Ankyrin-repeat protein A is a protein from Enterobacteriaceae, and the sequence used as the target here may be just one of its domains. The site in question is a largely helical surface where hydrophobic side chains and a short loop lie among histidines and acidic residues.

The target sequence: MFSAIQHKQQNVVEMVYLALSDHARLFGFTAEDIMDFWQHKAPQKYSAFELACELGHRVIAELIFNTLNKMAESFGFTDNPRYIAEKNYMEALLKKASPHTVR

The starting binder, a nanobody (VHH): EVQLLESGGGLVQPGGSLRLSCAASGFTSDVTFWSWVRQAPGKGPEWVSGIIDEGGIIYYARSVKGRFTISRDNSKNTLYLQMNSLRAEDTAVYYCARLDVTLNDDGEPEVGYYRGQGTLVTVSS

Predicted structure:
Amino acid sequence: MFSAIQHKQQNVVEMVYLALSDHARLFGFTAEDIMDFWQHKAPQKYSAFELACELGHRVIAELIFNTLNKMAESFGFTDNPRYIAEKNYMEALLKKASPHTVR
Amino acid sequence: EVQLLESGGGLVQPGGSLRLSCAASGFTSDVTFWSWVRQAPGKGPEWVSGIIDEGGIIYYARSVKGRFTISRDNSKNTLYLQMNSLRAEDTAVYYCARLDVTLNDDGEPEVGYYRGQGTLVTVSS
Repeated sequence: MFSAIQHKQQNVVEMVYLALSDHARLFGFTAEDIMDFWQHKAPQKYSAFELACELGHRVIAELIFNTLNKMAESFGFTDNPRYIAEKNYMEALLKKASPHTVR
Repeated sequence: EVQLLESGGGLVQPGGSLRLSCAASGFTSDVTFWSWVRQAPGKGPEWVSGIIDEGGIIYYARSVKGRFTISRDNSKNTLYLQMNSLRAEDTAVYYCARLDVTLNDDGEPEVGYYRGQGTLVTVSS
């Protein structure tokens, strides 16, 4: 997955995140597991989302962000403080990554 | 055809160790996500640990982090779970499960979900 982000392989990244999202209940993921998955930084010291932003791969960064939001809605943890903090952080990084996104 | 075969389960005292194995055969696609999932009697599935496609990205559920170690041997097409410091709450049937991604005839992705029959782990004082 990190290699696919580094090489801008959008279709590989999409297949991984959508497949995990579609099968998350069969694996028995909790909200904590989902948040740990999105915030994981080893071995690169960056999360997958942070790496996509750092490399300027905006479409990949938005895919990772939108998939988390869809899972939070589906699993009913949109009120979770950890999720809200991560969502706000990801939104801030997306705004920095867009030279034309000014409020 | 395609098969996942878990082994290594058994009865162990609290604080003990077990190593689970999951041998995969008959798969023609690369694994996307290969994980251990456990199910205690009367409960839903609980994810334990997983490895993503390249084998370099490893995740643990917080209930097992620091106690369990997941690994794979690509030459044997086998997934392992080393379980240390076992507790009564670790009692469950342990399944290995994997997602594989292939392209269909139209070039669209197809996902296969596969789960073995499981191996029972009983942690009893």

All structures and outcomes were computed rather than measured, with each change judged by how a predictive model rated the interface. Numbering runs sequentially along each chain and follows no antibody scheme.

In the starting model, which served as the first lead, target F27 was surrounded by binder F33 and S35 from CDR1, V37 and W47 from the framework, and A97, L99 and Y113 from CDR3. Binder R62 formed salt bridges with target E32 and D36.

The first design was F33M/E54S/Y113M. Binder F33 had rested against target L20, F27 and F29, and Y113 against target H23, L26 and F27, while E54 in CDR2 had no consistent partner. The combination was predicted to bind far worse. No reliable binding pose emerged, perhaps because two flexible methionines could not replace the rings around target F27.

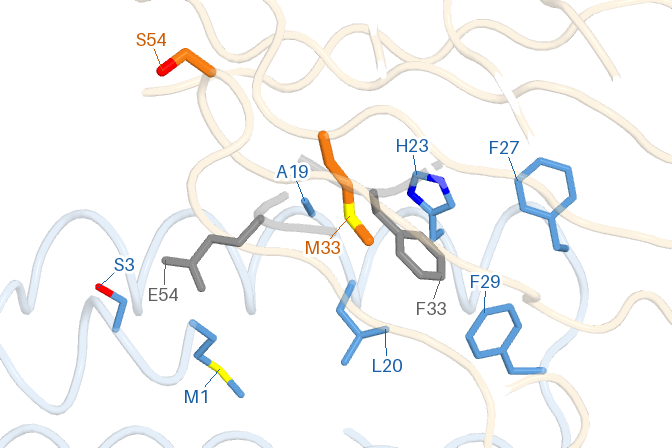
F33M and E54S near target L20, F27 and F29, with old side chains in gray, new ones in orange and target residues in blue. Throughout, dashed lines are the polar contacts of just the one model drawn; a bond that most other predictions lack is treated as absent in the text.

E54D/V101Y/V111A altered the same CDR2 glutamate and two CDR3 valines: V101 had touched target M15, and V111 target A19 and H23. This was computed to be strongly unfavorable. The nanobody could not be placed with confidence, leaving no contacts to explain why.

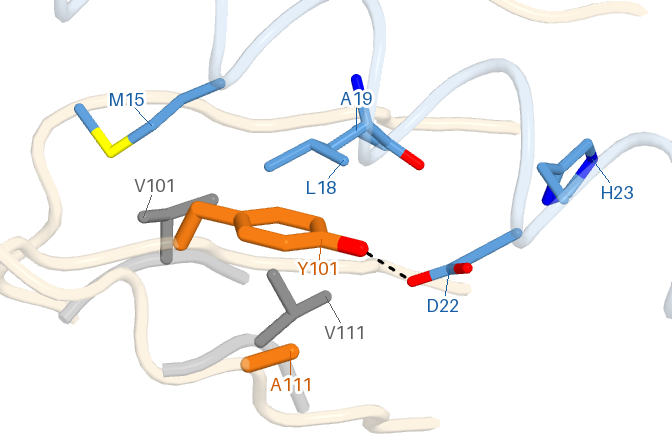
V101Y and V111A beside target M15, A19 and H23.

In S35M/E54F, hydrophobic side chains replaced the serine next to target F27 and the unengaged E54. The pair was predicted to be tolerated, without displacing the current lead. Binder M35 still met target F27 and F54 found no steady partner. Binder F33 and A97 lost touch with F27, so the methionine may simply have traded one kind of packing for another.

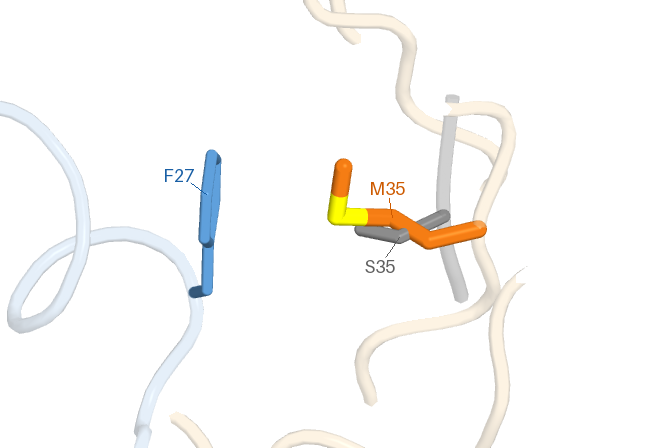
S35M next to target F27.

Y59V/L99M replaced a CDR2 tyrosine lying against target F37 and H40 and a CDR3 leucine nestled among target A19, L20, H23 and F27. It was expected to reduce affinity sharply. No dependable pose was found, possibly because two separate hydrophobic patches were disturbed at once.

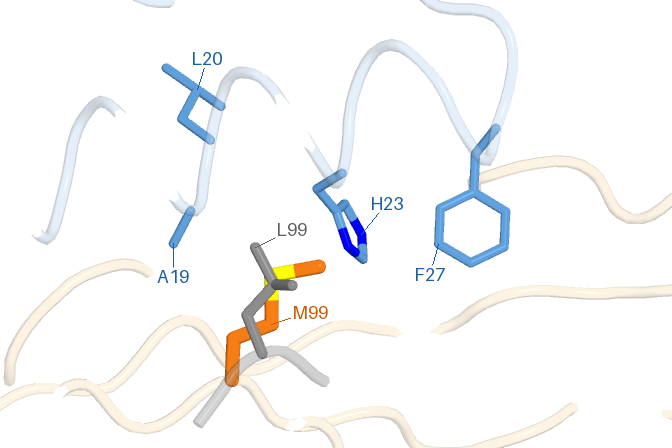
L99M among target A19, L20, H23 and F27.

Next came D30I/V111S. Binder D30, in CDR1, had no stable contact, while V111 sat against target A19 and H23. The design was predicted to bind better and became the current lead. I30 now reached target V12, S111 touched target M15, and binder P109 also picked up V12. Exchanging a charge for a hydrophobic side chain beside this nonpolar stretch of helix plausibly helped, though neither change was tested alone.

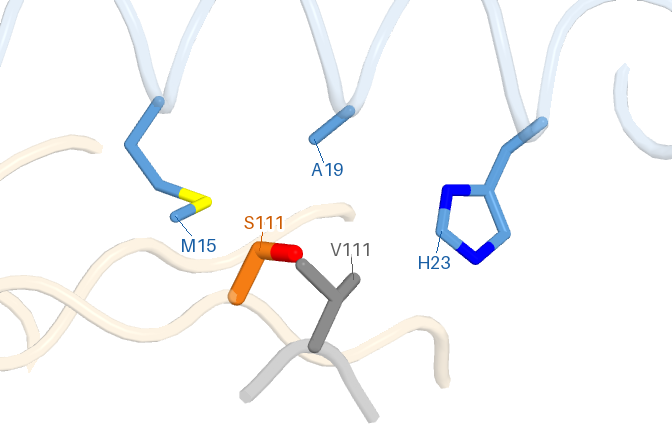
V111S with target M15, A19 and H23.

On that background, D53G/Y59F removed a CDR2 aspartate that hydrogen-bonded to the backbone of target M1, along with the hydroxyl of the tyrosine beside target F37 and H40. The result was computed to be highly unfavorable. F59 kept those neighbors and added target D36, but G53 held on to nothing and the binder shifted. Either lost polar group may have helped to set its orientation.

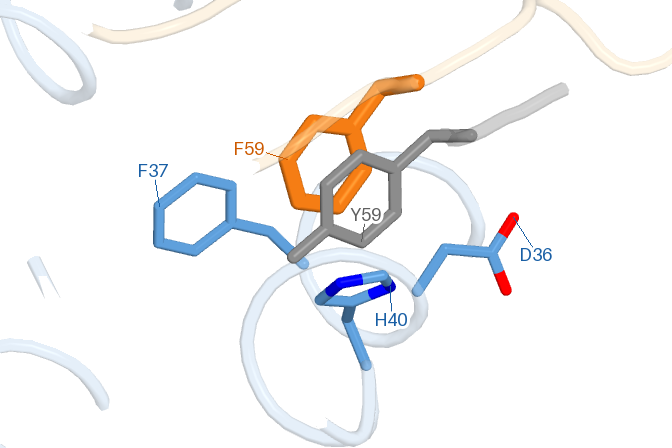
Y59F beside target D36, F37 and H40.

L99E/S111R put charges into CDR3, where L99 had contacted target A19, L20, H23 and F27, and S111 target M15. This was predicted to be severely damaging. R111 formed a salt bridge with target D22, but the pose moved and E99 retained only target H23. A carboxylate in a mostly nonpolar patch probably cost more than the ion pair returned.

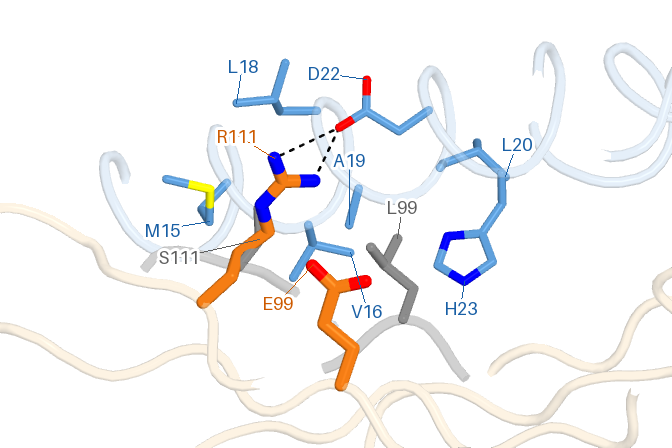
L99E and S111R near target M15, A19, D22 and H23.

V31I/I52Y/Y113F spanned all three CDRs. V31 had touched target M1 and V16, I52 target M1 and F37, and Y113 target H23, L26 and F27. Predicted binding was essentially unchanged, so the current lead stayed. I31 met target V12 and V16, and Y52 only grazed target V16 and L20. F113 kept the tyrosine's partners, suggesting that the ring mattered there more than the hydroxyl.

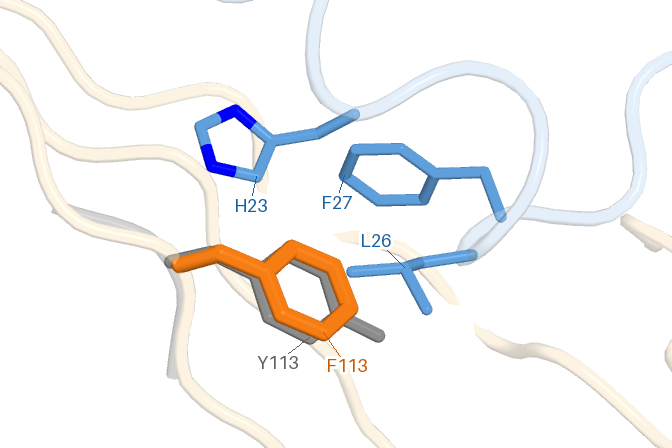
Y113F against target H23, L26 and F27.

S35Y/Y59L/E110I changed the serine beside target F27, the tyrosine on target F37 and H40, and a CDR3 glutamate that just brushed target M15. Much weaker binding was predicted. Y35 and I110 found no new partners, L59 lost target H40, and binder L99 came away from target L20. Crowding at position 35 and the missing ring at 59 were both plausible causes.

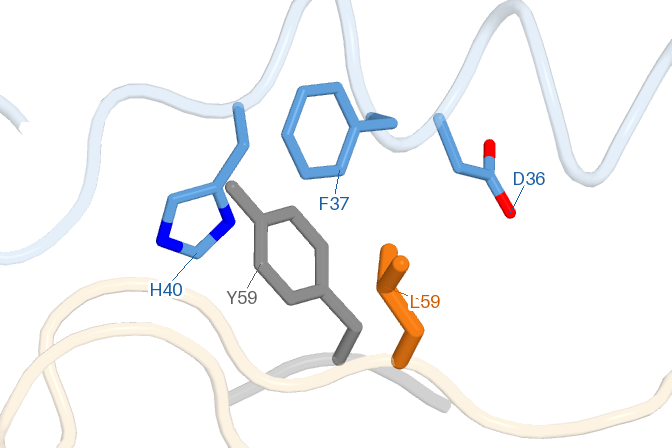
Y59L with target D36, F37 and H40.

V31I/Y59S enlarged the valine touching target M1 and V16 and shrank the tyrosine facing target F37 and H40. It was computed to be very unfavorable, and no trustworthy pose resulted. Since V31I had appeared in a tolerated design, loss of the tyrosine was the likelier cause.

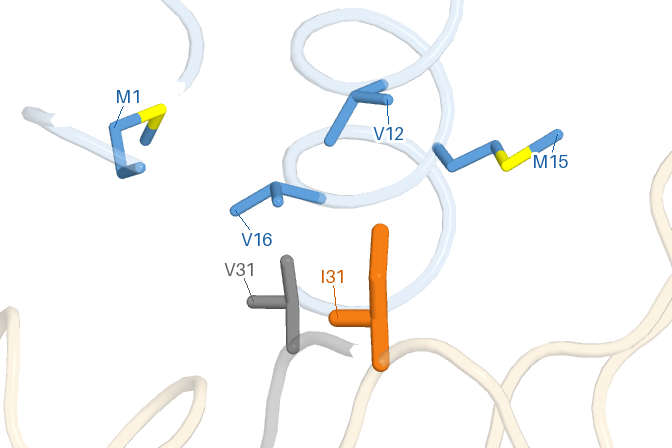
V31I near target M1, V12, M15 and V16.

In F33I/Y59E/L99E, the old F33 had lain against target F27 and F29, Y59 against target F37 and H40, and L99 against target A19, L20, H23 and F27. The design was predicted to bind worse. In a displaced pose, I33 moved onto target A19, L20 and H23, and E59 hydrogen-bonded to target H40. However, E59 lay near target D36 and E99 near target D22, where like charges probably repelled. The setback was smaller than for L99E/S111R, a reminder that a change has to be read together with its companions.

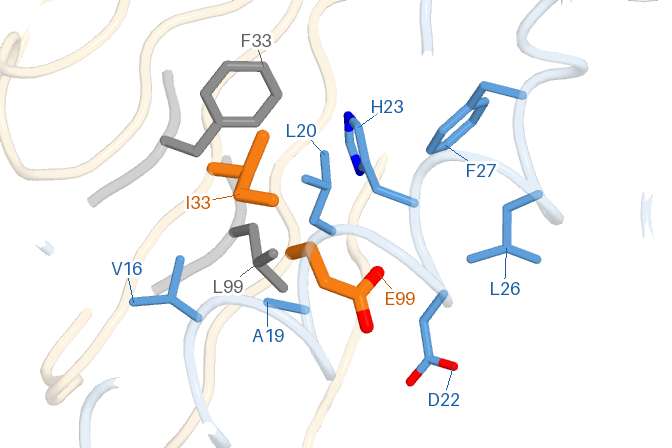
L99E and F33I around target A19, L20, D22 and H23.

L99I/Y113Q altered two CDR3 residues that both leaned on target H23 and F27. A large drop in affinity was expected. I99 no longer reached target L20, and Q113 gained a hydrogen bond to target H23 but gave up F27. Isoleucine branches closer to the backbone than leucine, and glutamine has no ring, so both may have covered this surface less well.

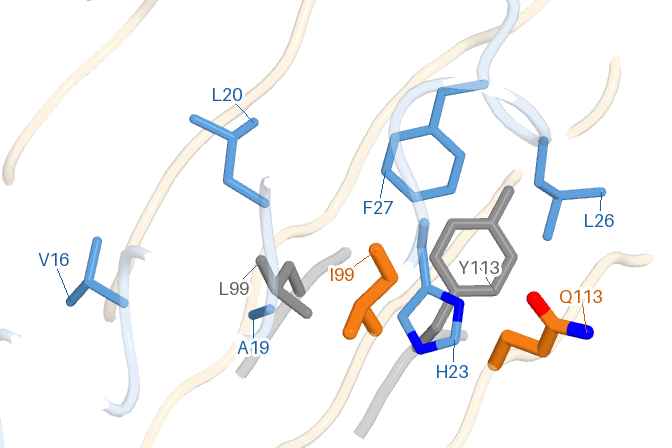
L99I and Y113Q with target A19, L20, H23, L26 and F27.

I52V/S111W trimmed the isoleucine touching target M1 and F37 and greatly enlarged the serine beside target M15. The pair was predicted to be highly damaging. W111 spread across target M15, A19 and H23, but V52 had no lasting contact and binder I30 left target V12. The added bulk apparently did not make up for packing lost elsewhere.

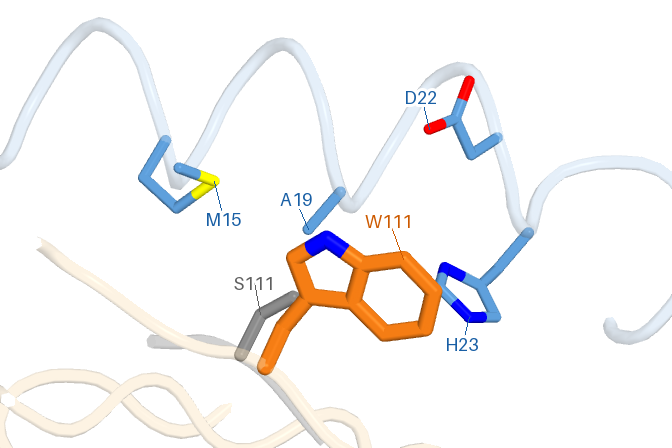
S111W beside target M15, A19, D22 and H23.

With Y59R/S111D, charged residues replaced the tyrosine on target F37 and H40 and the serine on target M15. This was expected to reduce affinity greatly. R59 exchanged the tyrosine's packing for a salt bridge with target D36, while D111 sat near the similarly charged target D22. That pull and push may explain why the binder moved and its F33 and S35 left target F27.

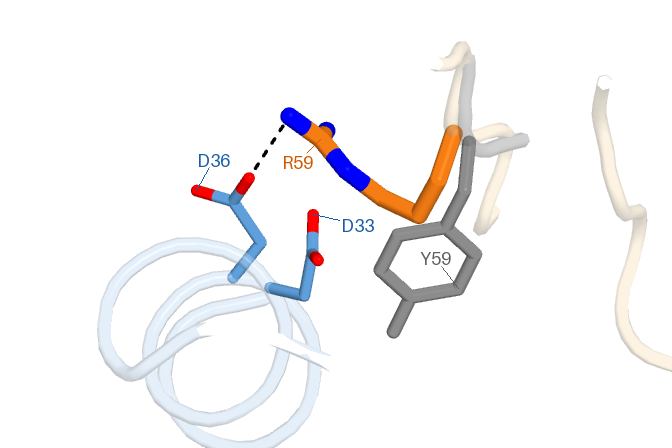
Y59R near target D33 and D36, with the old binder laid onto the new pose.

V31I/L99F/V101F enlarged three hydrophobic residues: V31 by target M1 and V16, L99 by target A19, L20, H23 and F27, and V101 by target M15 and V16. The design was predicted to bind much worse. I31 touched target V12 and V16, and F101 extended to target L18 and A19, but F99 lost target L20 and F27 as the binder repositioned. The rings may have been too large for the original fit.

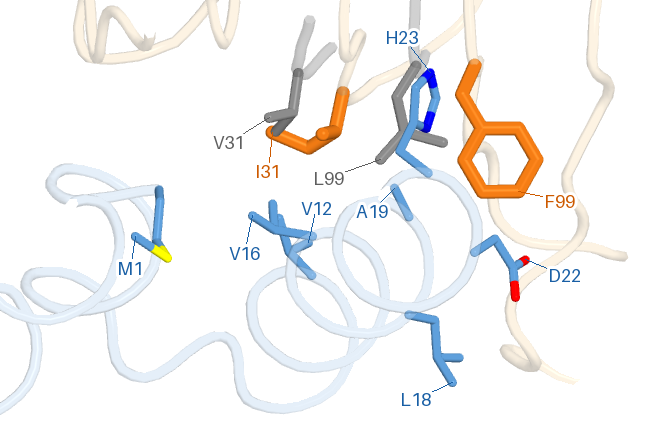
L99F and V31I with target V12, V16, A19, D22 and H23.

V31A/Y113F shortened the valine next to target M1 and V16 and took the hydroxyl off the ring on target H23, L26 and F27. It was computed to be favorable and became the current lead. F113 kept the same neighbors, A31 settled against target V12 and M15, and binder I30, F33 and I52 gained target M15, V16 and V13, respectively. Binder I52 and D53 let go of target M1. Because Y113F had also been part of a neutral design, the alanine may have let CDR1 sit closer to the helix, though its effect was not isolated.

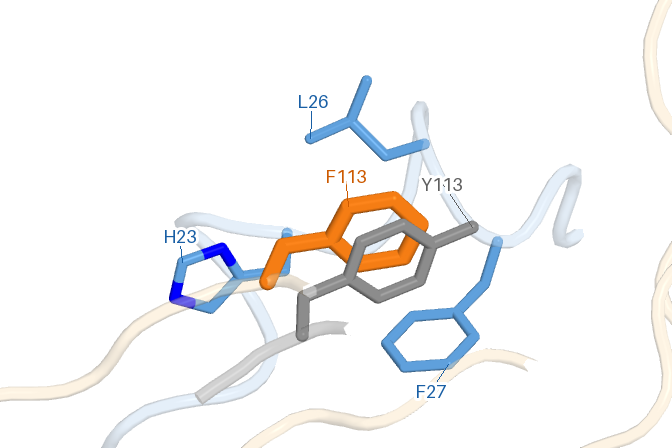
Y113F alongside target H23, L26 and F27.

F33L/I58T/G112S followed. By now F33 touched target V16, L20, F27, F29 and F37, while I58 in CDR2 only skimmed target H40 and G112 in CDR3 target H23. The set was predicted to be advantageous and was carried forward as the current lead. L33 kept target V16, F27 and F37, T58 made a backbone hydrogen bond to target H40, and S112 remained marginal. Binder W47 gained target F37, and S111 gained target H23. A smaller residue at 33 may have let its neighbors close in, but the credit belonged to the three changes together.

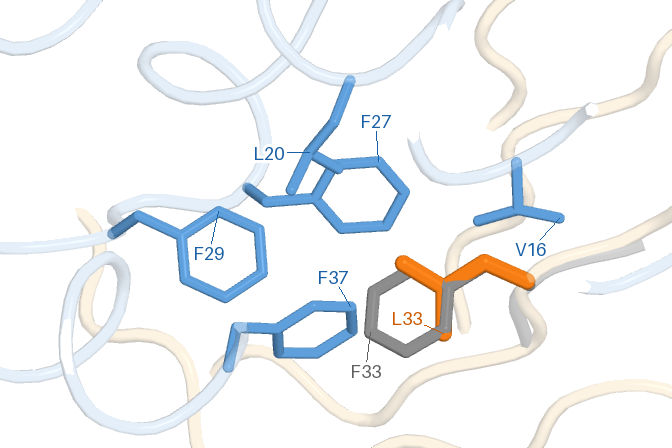
F33L among target V16, L20, F27, F29 and F37.

I30E/F113Y put an acid in place of the isoleucine on target M15 and restored the hydroxyl to the ring on target H23, L26 and F27. This was computed to be strongly unfavorable. Y113 added a hydrogen bond to the backbone of target L26, but E30 had no steady partner, and binder A31 and L33 lost contacts along the helix. As earlier leads had accommodated Y113, the loosening of CDR1 seemed the more likely reason.

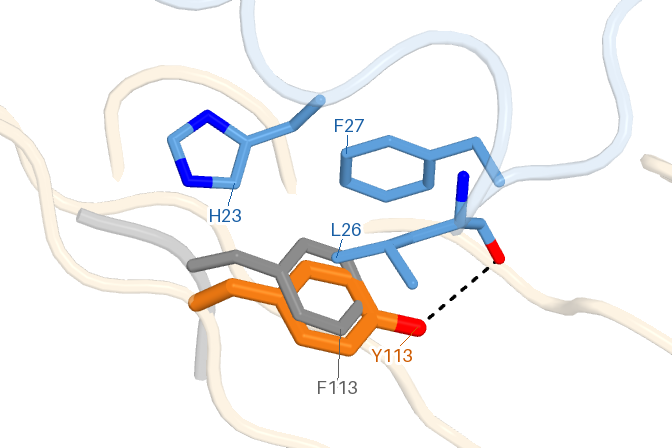
F113Y against target H23, L26 and F27.

I57D/S111A/S112G changed a CDR2 isoleucine touching target Q9, a serine hydrogen-bonded to target H23, and the adjacent serine that only approached H23. The design was predicted to bind far worse. D57 merely brushed target F2, H40 and A42, A111 touched target M15, and G112 had no regular contact. Binder I30 and A31 also lost their helix contacts. The missing hydrogen bond and the new charge could each have contributed.

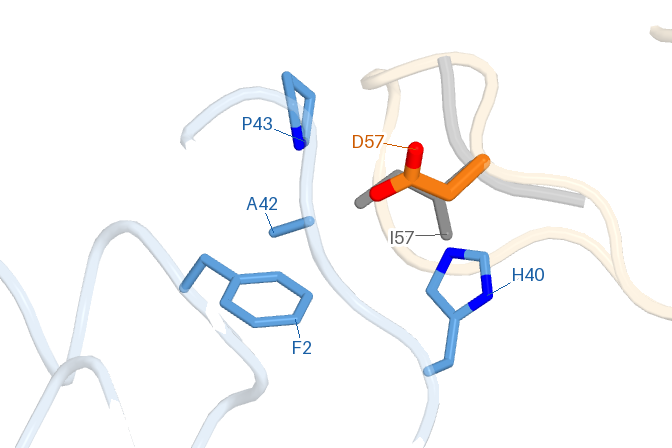
I57D near target F2, H40, A42 and P43, with the old binder laid onto the new pose.

The best design overall therefore carried D30I/V31A/F33L/I58T/V111S/G112S/Y113F. It was predicted to bind far better than the starting nanobody, and its interface was modelled with confidence.

Its sequence: EVQLLESGGGLVQPGGSLRLSCAASGFTSIATLWSWVRQAPGKGPEWVSGIIDEGGITYYARSVKGRFTISRDNSKNTLYLQMNSLRAEDTAVYYCARLDVTLNDDGEPESSFYRGQGTLVTVSS

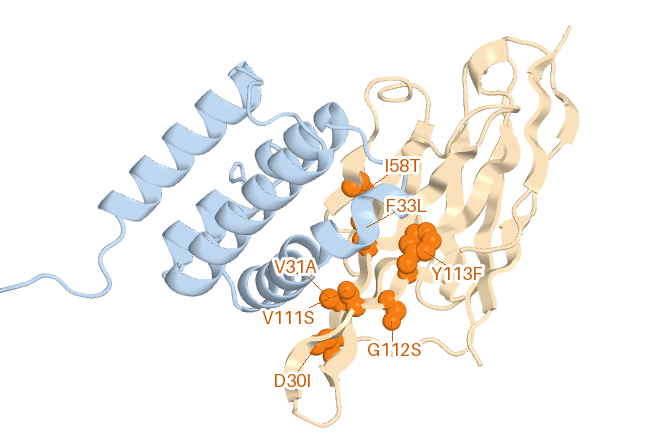
The whole final complex, with the target in pale blue, the binder in pale orange and side chains that differ from the start as orange spheres.

The predictions favored a binder that enclosed target F27 in a mostly hydrophobic pocket, built here from L33, S35, V37, W47, A97, L99 and F113. Binder W47 also made backbone hydrogen bonds with target F27 and G28, and R62 paired with target E32 and D36. Leucine or phenylalanine served at binder position 33, and an aromatic ring at 113. Every design that replaced binder L99 or Y59 was computed to be unfavorable, although always in company with other changes. Leucine seemed to have the right shape to span target A19, L20, H23 and F27. The tyrosine lay against target F37 and H40 and, in the final model, hydrogen-bonded to target Y17, which phenylalanine could not do.

Along the target helix from V12 to V16, the predictions favored a hydrophobic residue at binder position 30 and a small one at 31, supported by I52 and V101. The two target histidines took hydrogen bonds, H23 from a small serine at binder position 111 and H40 through a backbone bond at 58. The designs to avoid were those that placed acids near target D22 or D36, put bulky rings at binder positions 99, 101 or 111, or gained a salt bridge or hydrogen bond at the price of hydrophobic packing.